Engineer: The surface this antibody Fv covers is mostly helix, with adjoining loops and a little strand, on an ArsR family transcriptional regulator from Pyrobaculum.

Target: MARAKSATSLSDPRRAEILKLIEENGPLTQSQIAKAMGMTWGQVQWHLYVLERDRKVRRVVKDGVTYYVSANASIDLLLE

Starting Fv: VH: EVQLVESGGGLVQPGGSLRLSCAASGFTISNTLMTWVRQAPGKGLEWVSVITSSGGTNYADSVKGRFTISRHNSKNTLFLQMNSLRAEDTAVYYCARRGRNSNRAVWGQGTTVTVSS VL: DIQMTQSPSSLSASVGDRVTITCRASQSIDNKLNWYQQKPGKAPKLLIFAASLLTTGAPSRFSGSGSGTDFTLTISSLQPEDFATYYCQQIDDSGKTTFGQGTKLEIK

Predicted starting complex, target first:
């Protein structure tokens, strides 16, 4: 069976750092995360895919802009 | 729309008391970190007090023992009880939110407190 | 407690100039540094959070850099509406907050 654990959200230290950034500073766009991490947009895209798949972050669209928030973020903060 | 509206400022004599209110709309104050910040005329910003989402409080040394921060969750309102007021407490008082996981700081318009004989 | 020291305390510059304001923390605060802009008679407005992240709707000419103890706010091409006082701010894990003393920017 393929190892899902090698792609889990917190096994990669860079991905864990992205999650912490979103938890502390969200909501954040993909471009803001890329800037904060010193990563390309595409590198961040992969990490966000893994985090979202594993339900560590959620995607919220407001006024045509896509934001990432912690999966546990309150609904009030999402509506801001 | 997220909004904070302060009230309760005014003219008061030294040694007097005043209670400031900060009515919040568009978010639930018990989910966020709420703070009072003041600015004396012509001076910089000075942090006064904070209440965290868990209800923990902290105060600047200059106001400890005299000021009490509190909130009333069903009214969605933050308070600052100010006792034993001094001339150096004269300032515009702002309430502000900076949520634990929010990049959206929100400030009220401020309410003016003047402590003078 | 953490002390925040801004430099300079005031400065005059011309439209189009590159302006740099610095802030120094008395101990490491990682990237947990905010920059505020305040115009006369108005509440402060957040420009930069997490040392380098520009708030939505703030002009792209503003940028922040630094980590640890030394931080910089830069305006790449000064505009007339940038006349204001700028404050750095840190908030520790308990919610205690420290502002720098402010930098008043005047346009020549």
């Amino acid at each position: 069976m393929a190892r899902a654990k090698s792609a889990t959200s917190l096994s990669d230290p860079r991905r864990a750092e992205i999650l912490k950034l979103i938890e502390e500073n969200g909501p954040l766009t993909q471009s803001q995360i890329a800037k904060a991490m010193g990563m390309t947009w595409g590198q961040v895209q992969w990490h966000l895919y893994v985090l979202e798949r594993d339900r560590k972050v959620r995607r919220v669209v407001k006024d045509g802009v896509t934001y990432y928030v912690s999966a546990n973020a309150s609904i009030d903060l999402l509506l801001e | 729309e997220v909004q904070l509206v302060e009230s309760g400022g005014g003219l008061v004599q030294p040694g007097g008391s005043l209670r400031l209110s900060c009515a919040a709309s568009g978010f639930t104050i018990s989910n966020t970190l709420m703070t009072w910040v003041r600015q004396a005329p012509g001076k910089g910003l000075e942090w006064v007090s904070v209440i965290t989402s868990s209800g923990g409080t902290n105060y600047a040394d200059s106001v400890k023992g005299r000021f009490t921060i509190s909130r009333h969750n069903s009214k969605n309102t933050l308070f600052l009880q100010m006792n034993s007021l001094r001339a150096e407490d004269t300032a515009v008082y702002y309430c502000a939110r900076r949520g634990r996981n929010s990049n959206r700081a929100v400030w009220g318009q401020g309410t003016t407190v003047t402590v003078s004989s | 407690d953490i002390q925040m020291t801004q430099s300079p305390s005031s400065l005059s510059a011309s439209v189009g100039d590159r302006v740099t304001i610095t802030c120094r923390a008395s101990q490491s605060i990682d990237n947990k540094l905010n920059w505020y802009q305040q115009k006369p008679g108005k509440a402060p407005k957040l420009l930069i959070f997490a040392a380098s992240l520009l708030t939505t709707g703030a002009p792209s000419r503003f940028s922040g850099s630094g980590s640890g103890t030394d931080f910089t706010l830069t305006i790449s091409s000064l505009q007339p509406e940038d006349f204001a006082t700028y404050y750095c701010q840190q908030i520790d894990d308990s919610g205690k907050t420290t502002f720098g003393q402010g930098t008043k920017l005047e346009i020549k």

Analyst: Every structure and outcome here is a model's prediction, untested by experiment. HC and LC mark the binder's heavy and light chains, and unprefixed residues belong to the target. Numbering is sequential along each chain, not by an antibody scheme.

Engineer: What does the first step, HC R100K + HC S102D + LC K32H, do?

Analyst: It is predicted to be harmful. In the parent sequence, HC S102 in CDR-H3 shares a backbone hydrogen bond with target G26, while HC R100 and LC K32 only graze E24. The variant cannot be placed reliably, so no new contacts explain the loss.

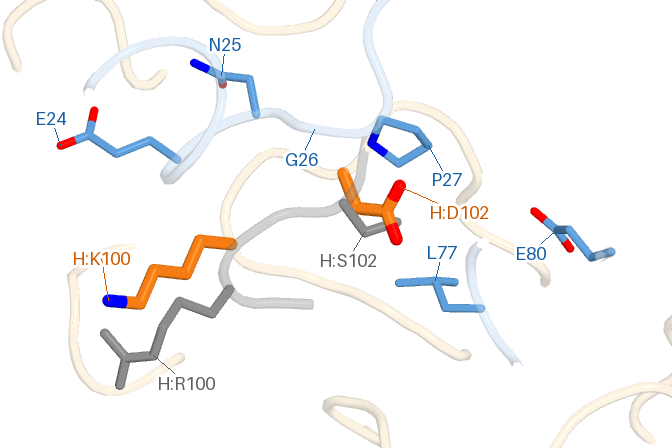
HC S102D + HC R100K near target E24, G26 and P27, with old side chains gray, new ones orange and target residues blue. Throughout, dashed lines are the polar contacts of just the one model drawn; the discussion ignores those that don't recur across predictions.

Engineer: And HC R100G + HC S102Q + HC N103R, all in CDR-H3?

Analyst: The calculation favors it, and it becomes the parent sequence. HC Q102 keeps the G26 bond, hydrogen bonds to the backbone of I22, E23 and S70, and rests against V69, A73 and L77. HC R103 trades a bond to the P27 backbone for one to S74 and a salt bridge with D76, which loses its bond to HC T28. HC G100 hardly meets the target. Longer reach and complementary charge plausibly help, though no change is isolated.

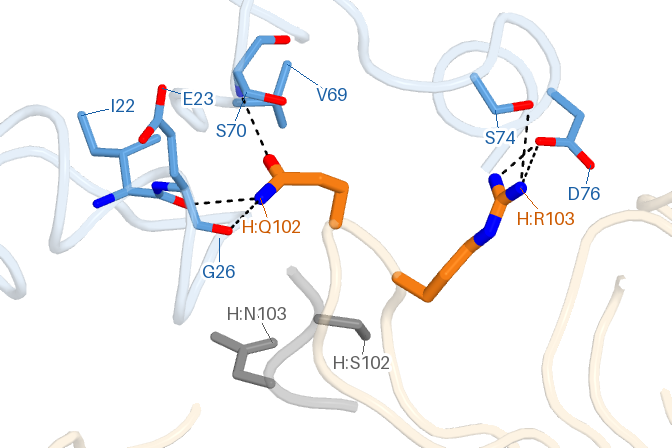
HC S102Q + HC N103R with target I22, E23, G26, S70, S74 and D76.

Engineer: What about HC Q102H alone?

Analyst: The predicted effect is negative. Histidine keeps similar packing and bonds to G26 and S70, but loses glutamine's bonds to the I22 and E23 backbone, and HC R103 releases S74. A rigid ring probably serves those backbone groups less well than a flexible amide.

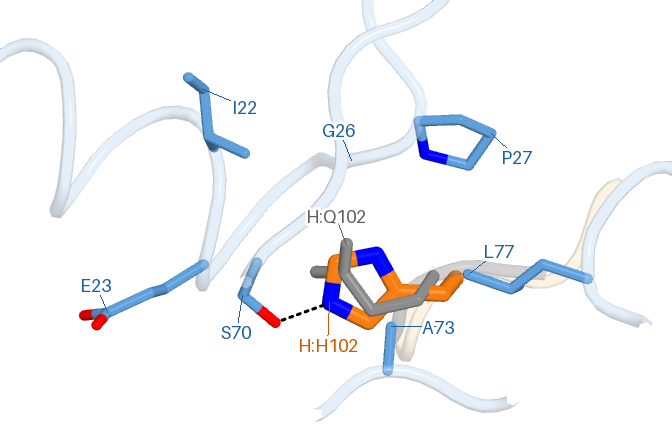
HC Q102H among target I22, E23, G26 and S70.

Engineer: How does LC K32R, in CDR-L1, fare?

Analyst: It is more likely to bind, by the model, and is carried forward. The lysine has no stable contact, and the arginine sits near the similarly charged K20, which hardly explains a gain. Elsewhere, HC R103 meets L77 and LC L53 meets K35, while backbone bonds from HC Q102 to G26 and LC L54 to Q32 disappear.

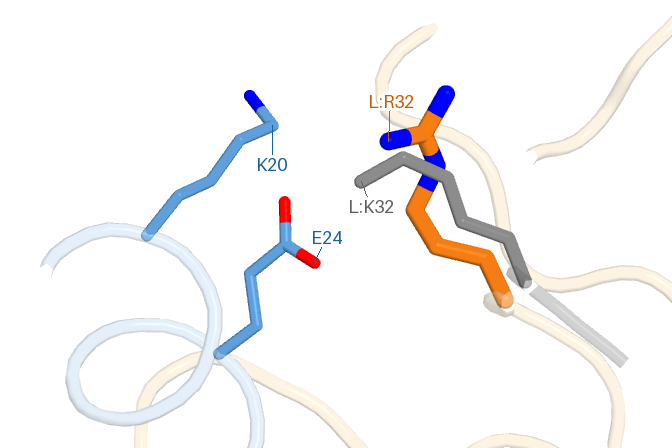
LC K32R near target K20 and E24, with the old binder laid onto the new pose.

Engineer: Then LC R32P + LC D93N?

Analyst: That is strongly disfavored by the calculation, and no dependable pose emerges. LC D93 in CDR-L3 forms a salt bridge with K20 that neutral asparagine cannot make, and proline may distort CDR-L1. Either could be responsible.

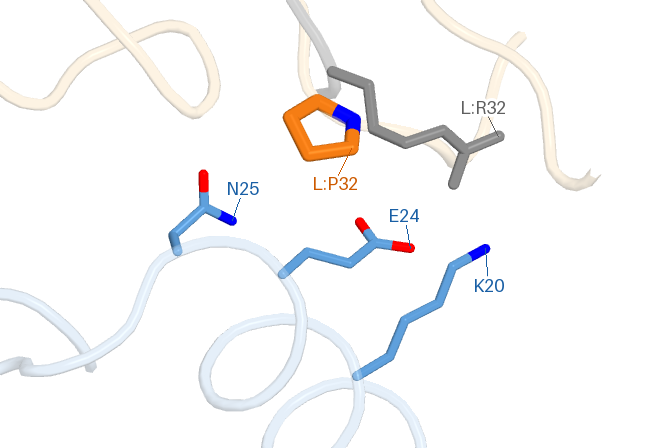
LC R32P beside target K20, E24 and N25.

Engineer: What comes of HC G100N + HC R103L + HC R104L?

Analyst: It is computed to be very unfavorable. In the parent sequence, HC R103 pairs with D76 and E80, and HC R104 hydrogen bonds to the backbone of N25, G26 and P27. In a shifted pose, HC L103 lies against P27 and Y67, HC L104 against L77, and HC N100 bonds to the E24 backbone. Hydrophobic packing seems a poor exchange for the arginines' polar contacts.

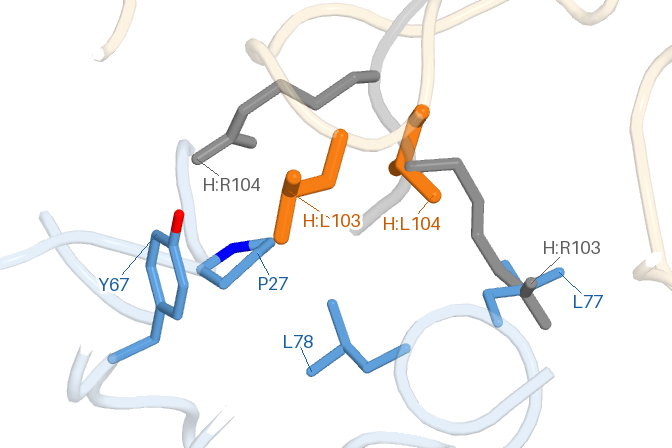
HC R103L + HC R104L with target P27, Y67, L77 and L78, the old binder overlaid on the new pose.

Engineer: And HC R97N + LC A50F?

Analyst: The predicted effect is strongly negative. In CDR-L2, LC F50 covers L21, N25 and A36, where alanine makes little contact, and LC S52 gains a backbone bond to K35. But the pose shifts, HC Q102 loses some packing, and the salt bridges from HC R97 to E80 and HC R103 to D76 vanish. Either the lost charge or the added bulk could be the cause.

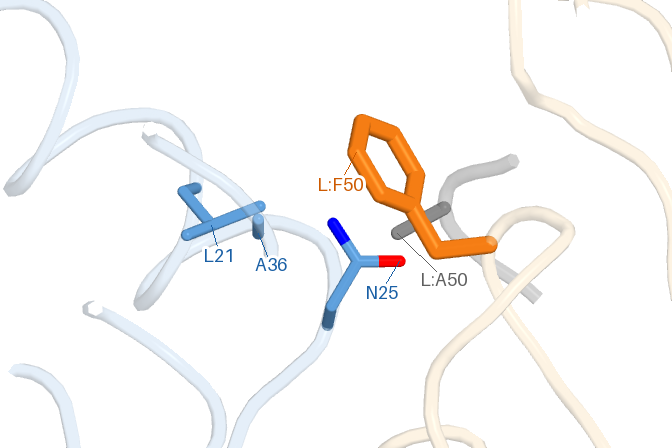
LC A50F against target L21, N25 and A36.

Engineer: What about HC R97I + HC R103H + LC R32K?

Analyst: By the model, it is less likely to bind. The Fv docks differently, with HC H103 against P27, Y67 and L79, and neither HC I97 nor LC K32 holding a contact. The replaced HC arginines' salt bridges to D76 and E80 are gone, again suggesting that this acidic patch prefers positive partners.

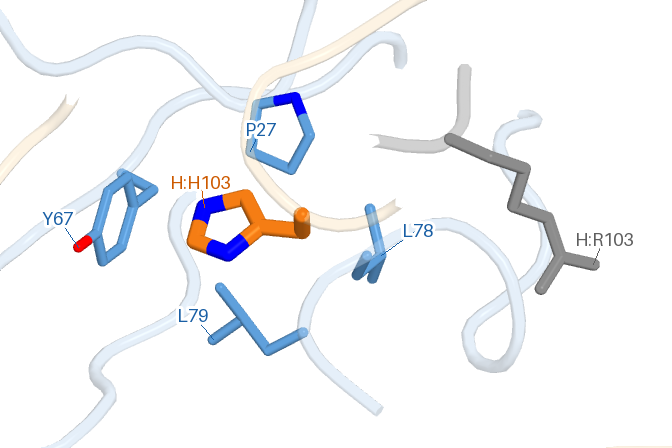
HC R103H with target P27, Y67, L78 and L79, the old binder superposed on the new pose.

Engineer: How does HC T28A + HC Q102N + HC R103Q turn out?

Analyst: It is predicted to be very harmful. HC A28 gives up only a faint touch on D76, and the shorter HC N102 still bonds to target backbone, at E23 and S70. HC Q103 stays against L77 but cannot form the salt bridges to D76 and E80, a plausible but unisolated cause.

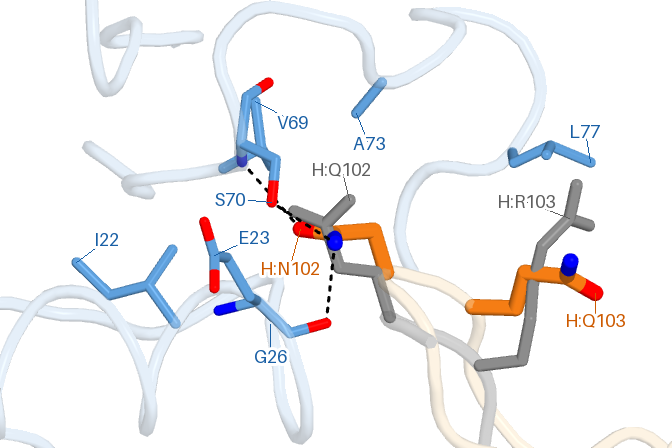
HC Q102N + HC R103Q among target E23, G26, S70 and L77.

Engineer: The next step is LC N31I + LC I91Y. What happens?

Analyst: The predicted effect is positive, giving a new parent sequence. LC I31 settles against A36, which asparagine only brushes. In CDR-L3, LC Y91 reaches E24 and hydrogen bonds to N25, where isoleucine has no lasting contact. HC T28 also regains its D76 bond, while HC Q102 loses its packing against G26. Both new side chains may contribute.

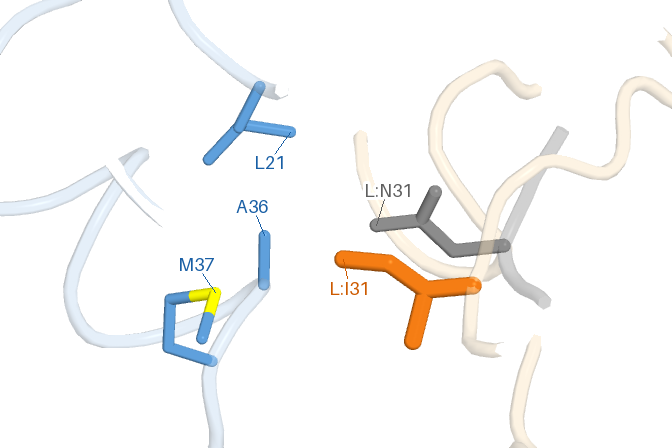
LC N31I near target L21, A36 and M37.

Engineer: And HC N31M + LC F49H + LC S52L?

Analyst: The calculation heavily disfavors it. Methionine cannot reproduce the hydrogen bonds from HC N31 in CDR-H1 to S74 and D76. Histidine replaces the framework ring lying on N25 and L28, and leucine adds bulk where LC S52 skims K35 and A36. Without a trustworthy pose, the cause stays open.

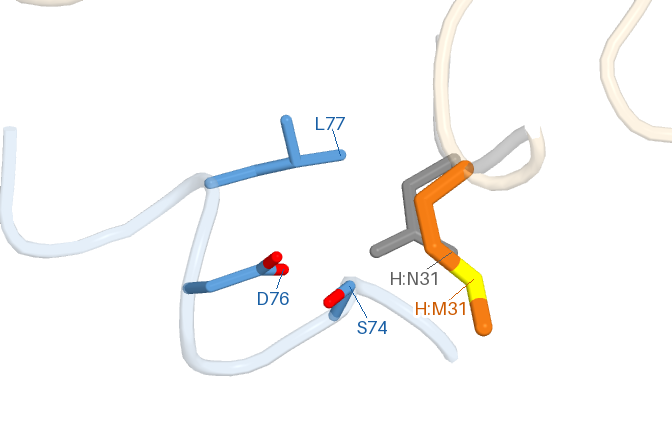
HC N31M beside target S74, D76 and L77.

Engineer: What does LC D30S do?

Analyst: It is predicted to be helpful and is kept. The aspartate in CDR-L1 sits close to E17, negative against negative. Serine scarcely touches E17, so the gain probably comes from relieving repulsion.

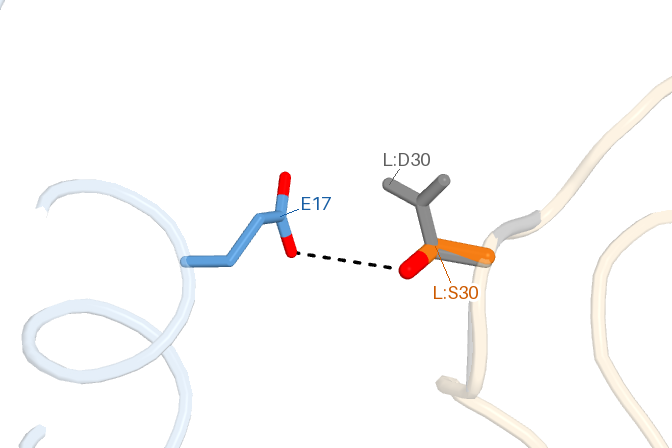
LC D30S next to target E17.

Engineer: And LC F49L, in the framework?

Analyst: That is much less likely to bind, by the model. Phenylalanine spans N25 and L28, whereas leucine reaches only N25. HC N101 picks up contacts with N25, P27 and L28, and HC V2 leaves E80. The broad ring may help seat both chains.

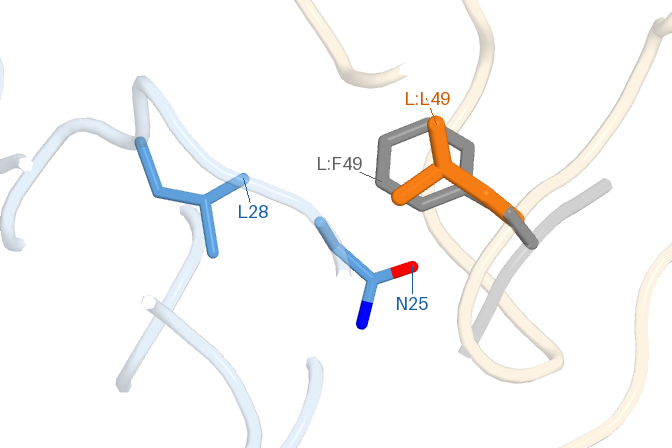
LC F49L with target N25 and L28.

Engineer: What about LC F49Y + LC L53A + LC D93Y?

Analyst: It is computed to be highly unfavorable, with no convincing placement. Besides altering the ring over N25 and L28, it trims the CDR-L2 leucine that lies on Q32, K35 and A36, and removes the charge that pairs with K20. Their shares cannot be separated.

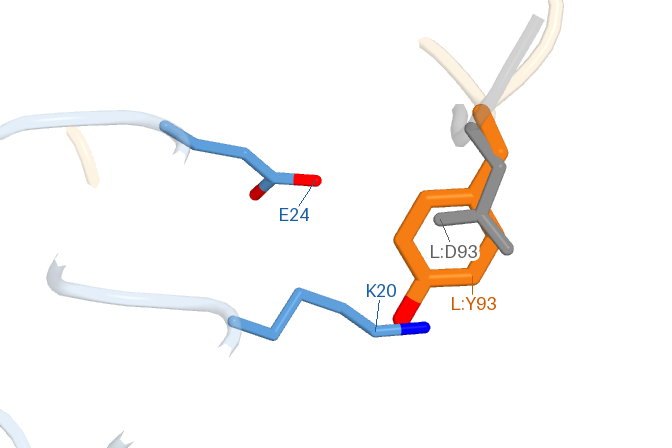
LC D93Y near target K20 and E24, with the variant laid onto the earlier design's pose.

Engineer: And LC F49Y by itself?

Analyst: The calculation disfavors it. Tyrosine covers N25 and L28 as phenylalanine does, so the contacts don't explain the drop. Perhaps the added hydroxyl is costly to bury.

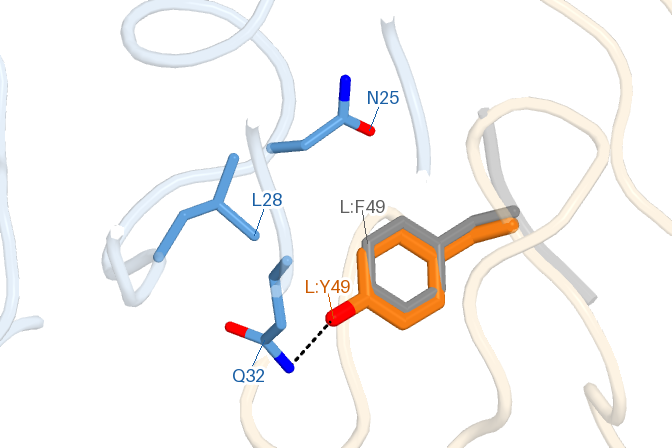
LC F49Y with target N25, L28 and Q32.

Engineer: How does LC R32Y + LC F49I compare?

Analyst: Its predicted effect is strongly negative. In the current parent sequence, LC R32 forms a salt bridge with E24, although still near K20. Tyrosine swaps that for a hydrogen bond to E17 and packing against K20 and L21, while LC I49 loses L28. The new contacts apparently fail to compensate.

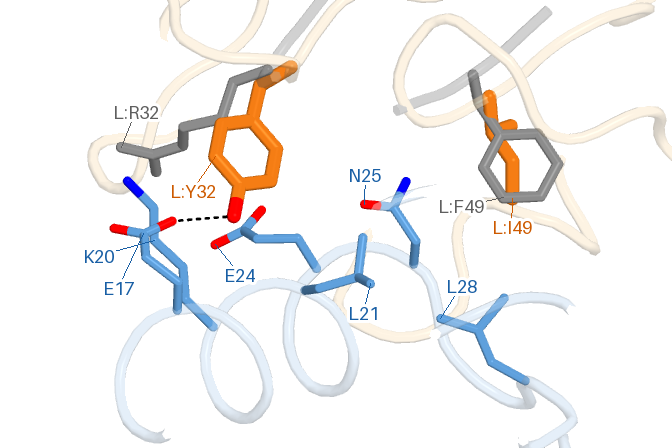
LC R32Y + LC F49I among target E17, K20, L21, E24, N25 and L28.

Engineer: What of HC F27D + LC S30T + LC F49L?

Analyst: It is predicted to be very harmful. HC D27 and LC T30 lose marginal contacts with E80 and E17, respectively, and LC L49 again misses L28. HC R103 gains P27, but HC V2 and HC R97 both leave E80. LC F49L is very unfavorable alone, so it could account for much of this.

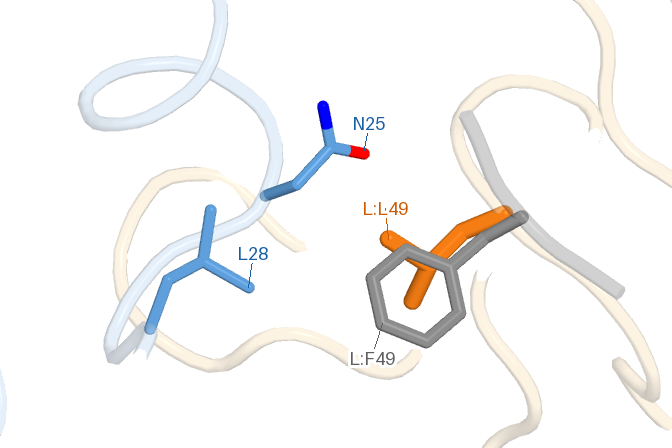
LC F49L beside target N25 and L28.

Engineer: And LC S30G + LC F49I?

Analyst: That is computed to be unfavorable. Glycine drops the light touch on E17, and isoleucine holds N25 but not L28. HC N101 gains contacts with N25, P27 and L28, as with LC F49L alone, seemingly without making up for the ring.

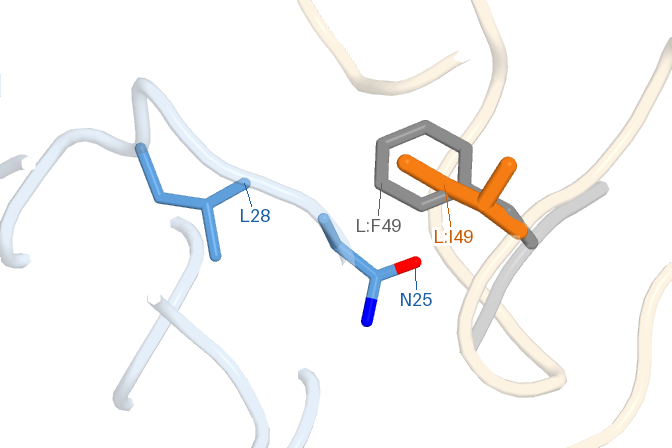
LC F49I with target N25 and L28.

Engineer: Which design is best overall?

Analyst: The one carrying HC R100G + HC S102Q + HC N103R + LC D30S + LC N31I + LC K32R + LC I91Y. By the model, it is far more likely to bind than the start, and its interface is predicted with confidence.

Its sequence: VH: EVQLVESGGGLVQPGGSLRLSCAASGFTISNTLMTWVRQAPGKGLEWVSVITSSGGTNYADSVKGRFTISRHNSKNTLFLQMNSLRAEDTAVYYCARRGGNQRRAVWGQGTTVTVSS VL: DIQMTQSPSSLSASVGDRVTITCRASQSISIRLNWYQQKPGKAPKLLIFAASLLTTGAPSRFSGSGSGTDFTLTISSLQPEDFATYYCQQYDDSGKTTFGQGTKLEIK

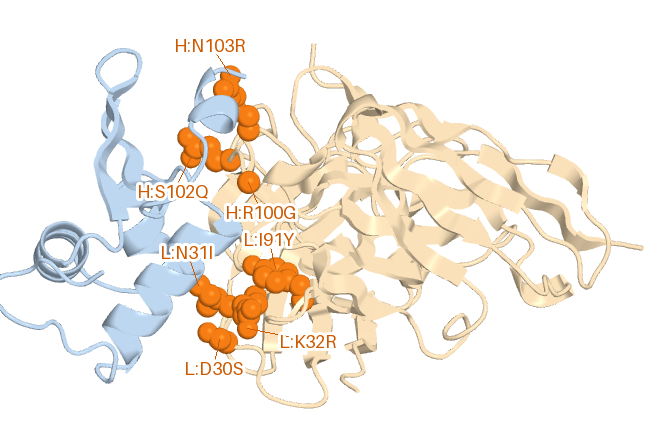
The whole final complex, target pale blue and binder pale orange, with side chains that differ from the start as orange spheres.

Engineer: So what does this target want from a binder?

Analyst: The predictions favor phenylalanine at LC 49, across N25 and L28, with aliphatic LC I31 and LC L53 around A36 and LC Y91 hydrogen bonding to N25. They favor matched charges: LC R32 with E24, LC D93 with K20, and HC R97 with E80, which HC V2 and HC N101 also contact. Glutamine at HC 102 and arginine at HC 103 are favored along the way, though their contacts are not among those of the final interface, and many of these preferences rest on combined changes.

The calculation argues against an acid at LC 30 facing E17, against stripping the CDR-H3 arginines near D76 and E80, and against replacing LC F49, even with tyrosine.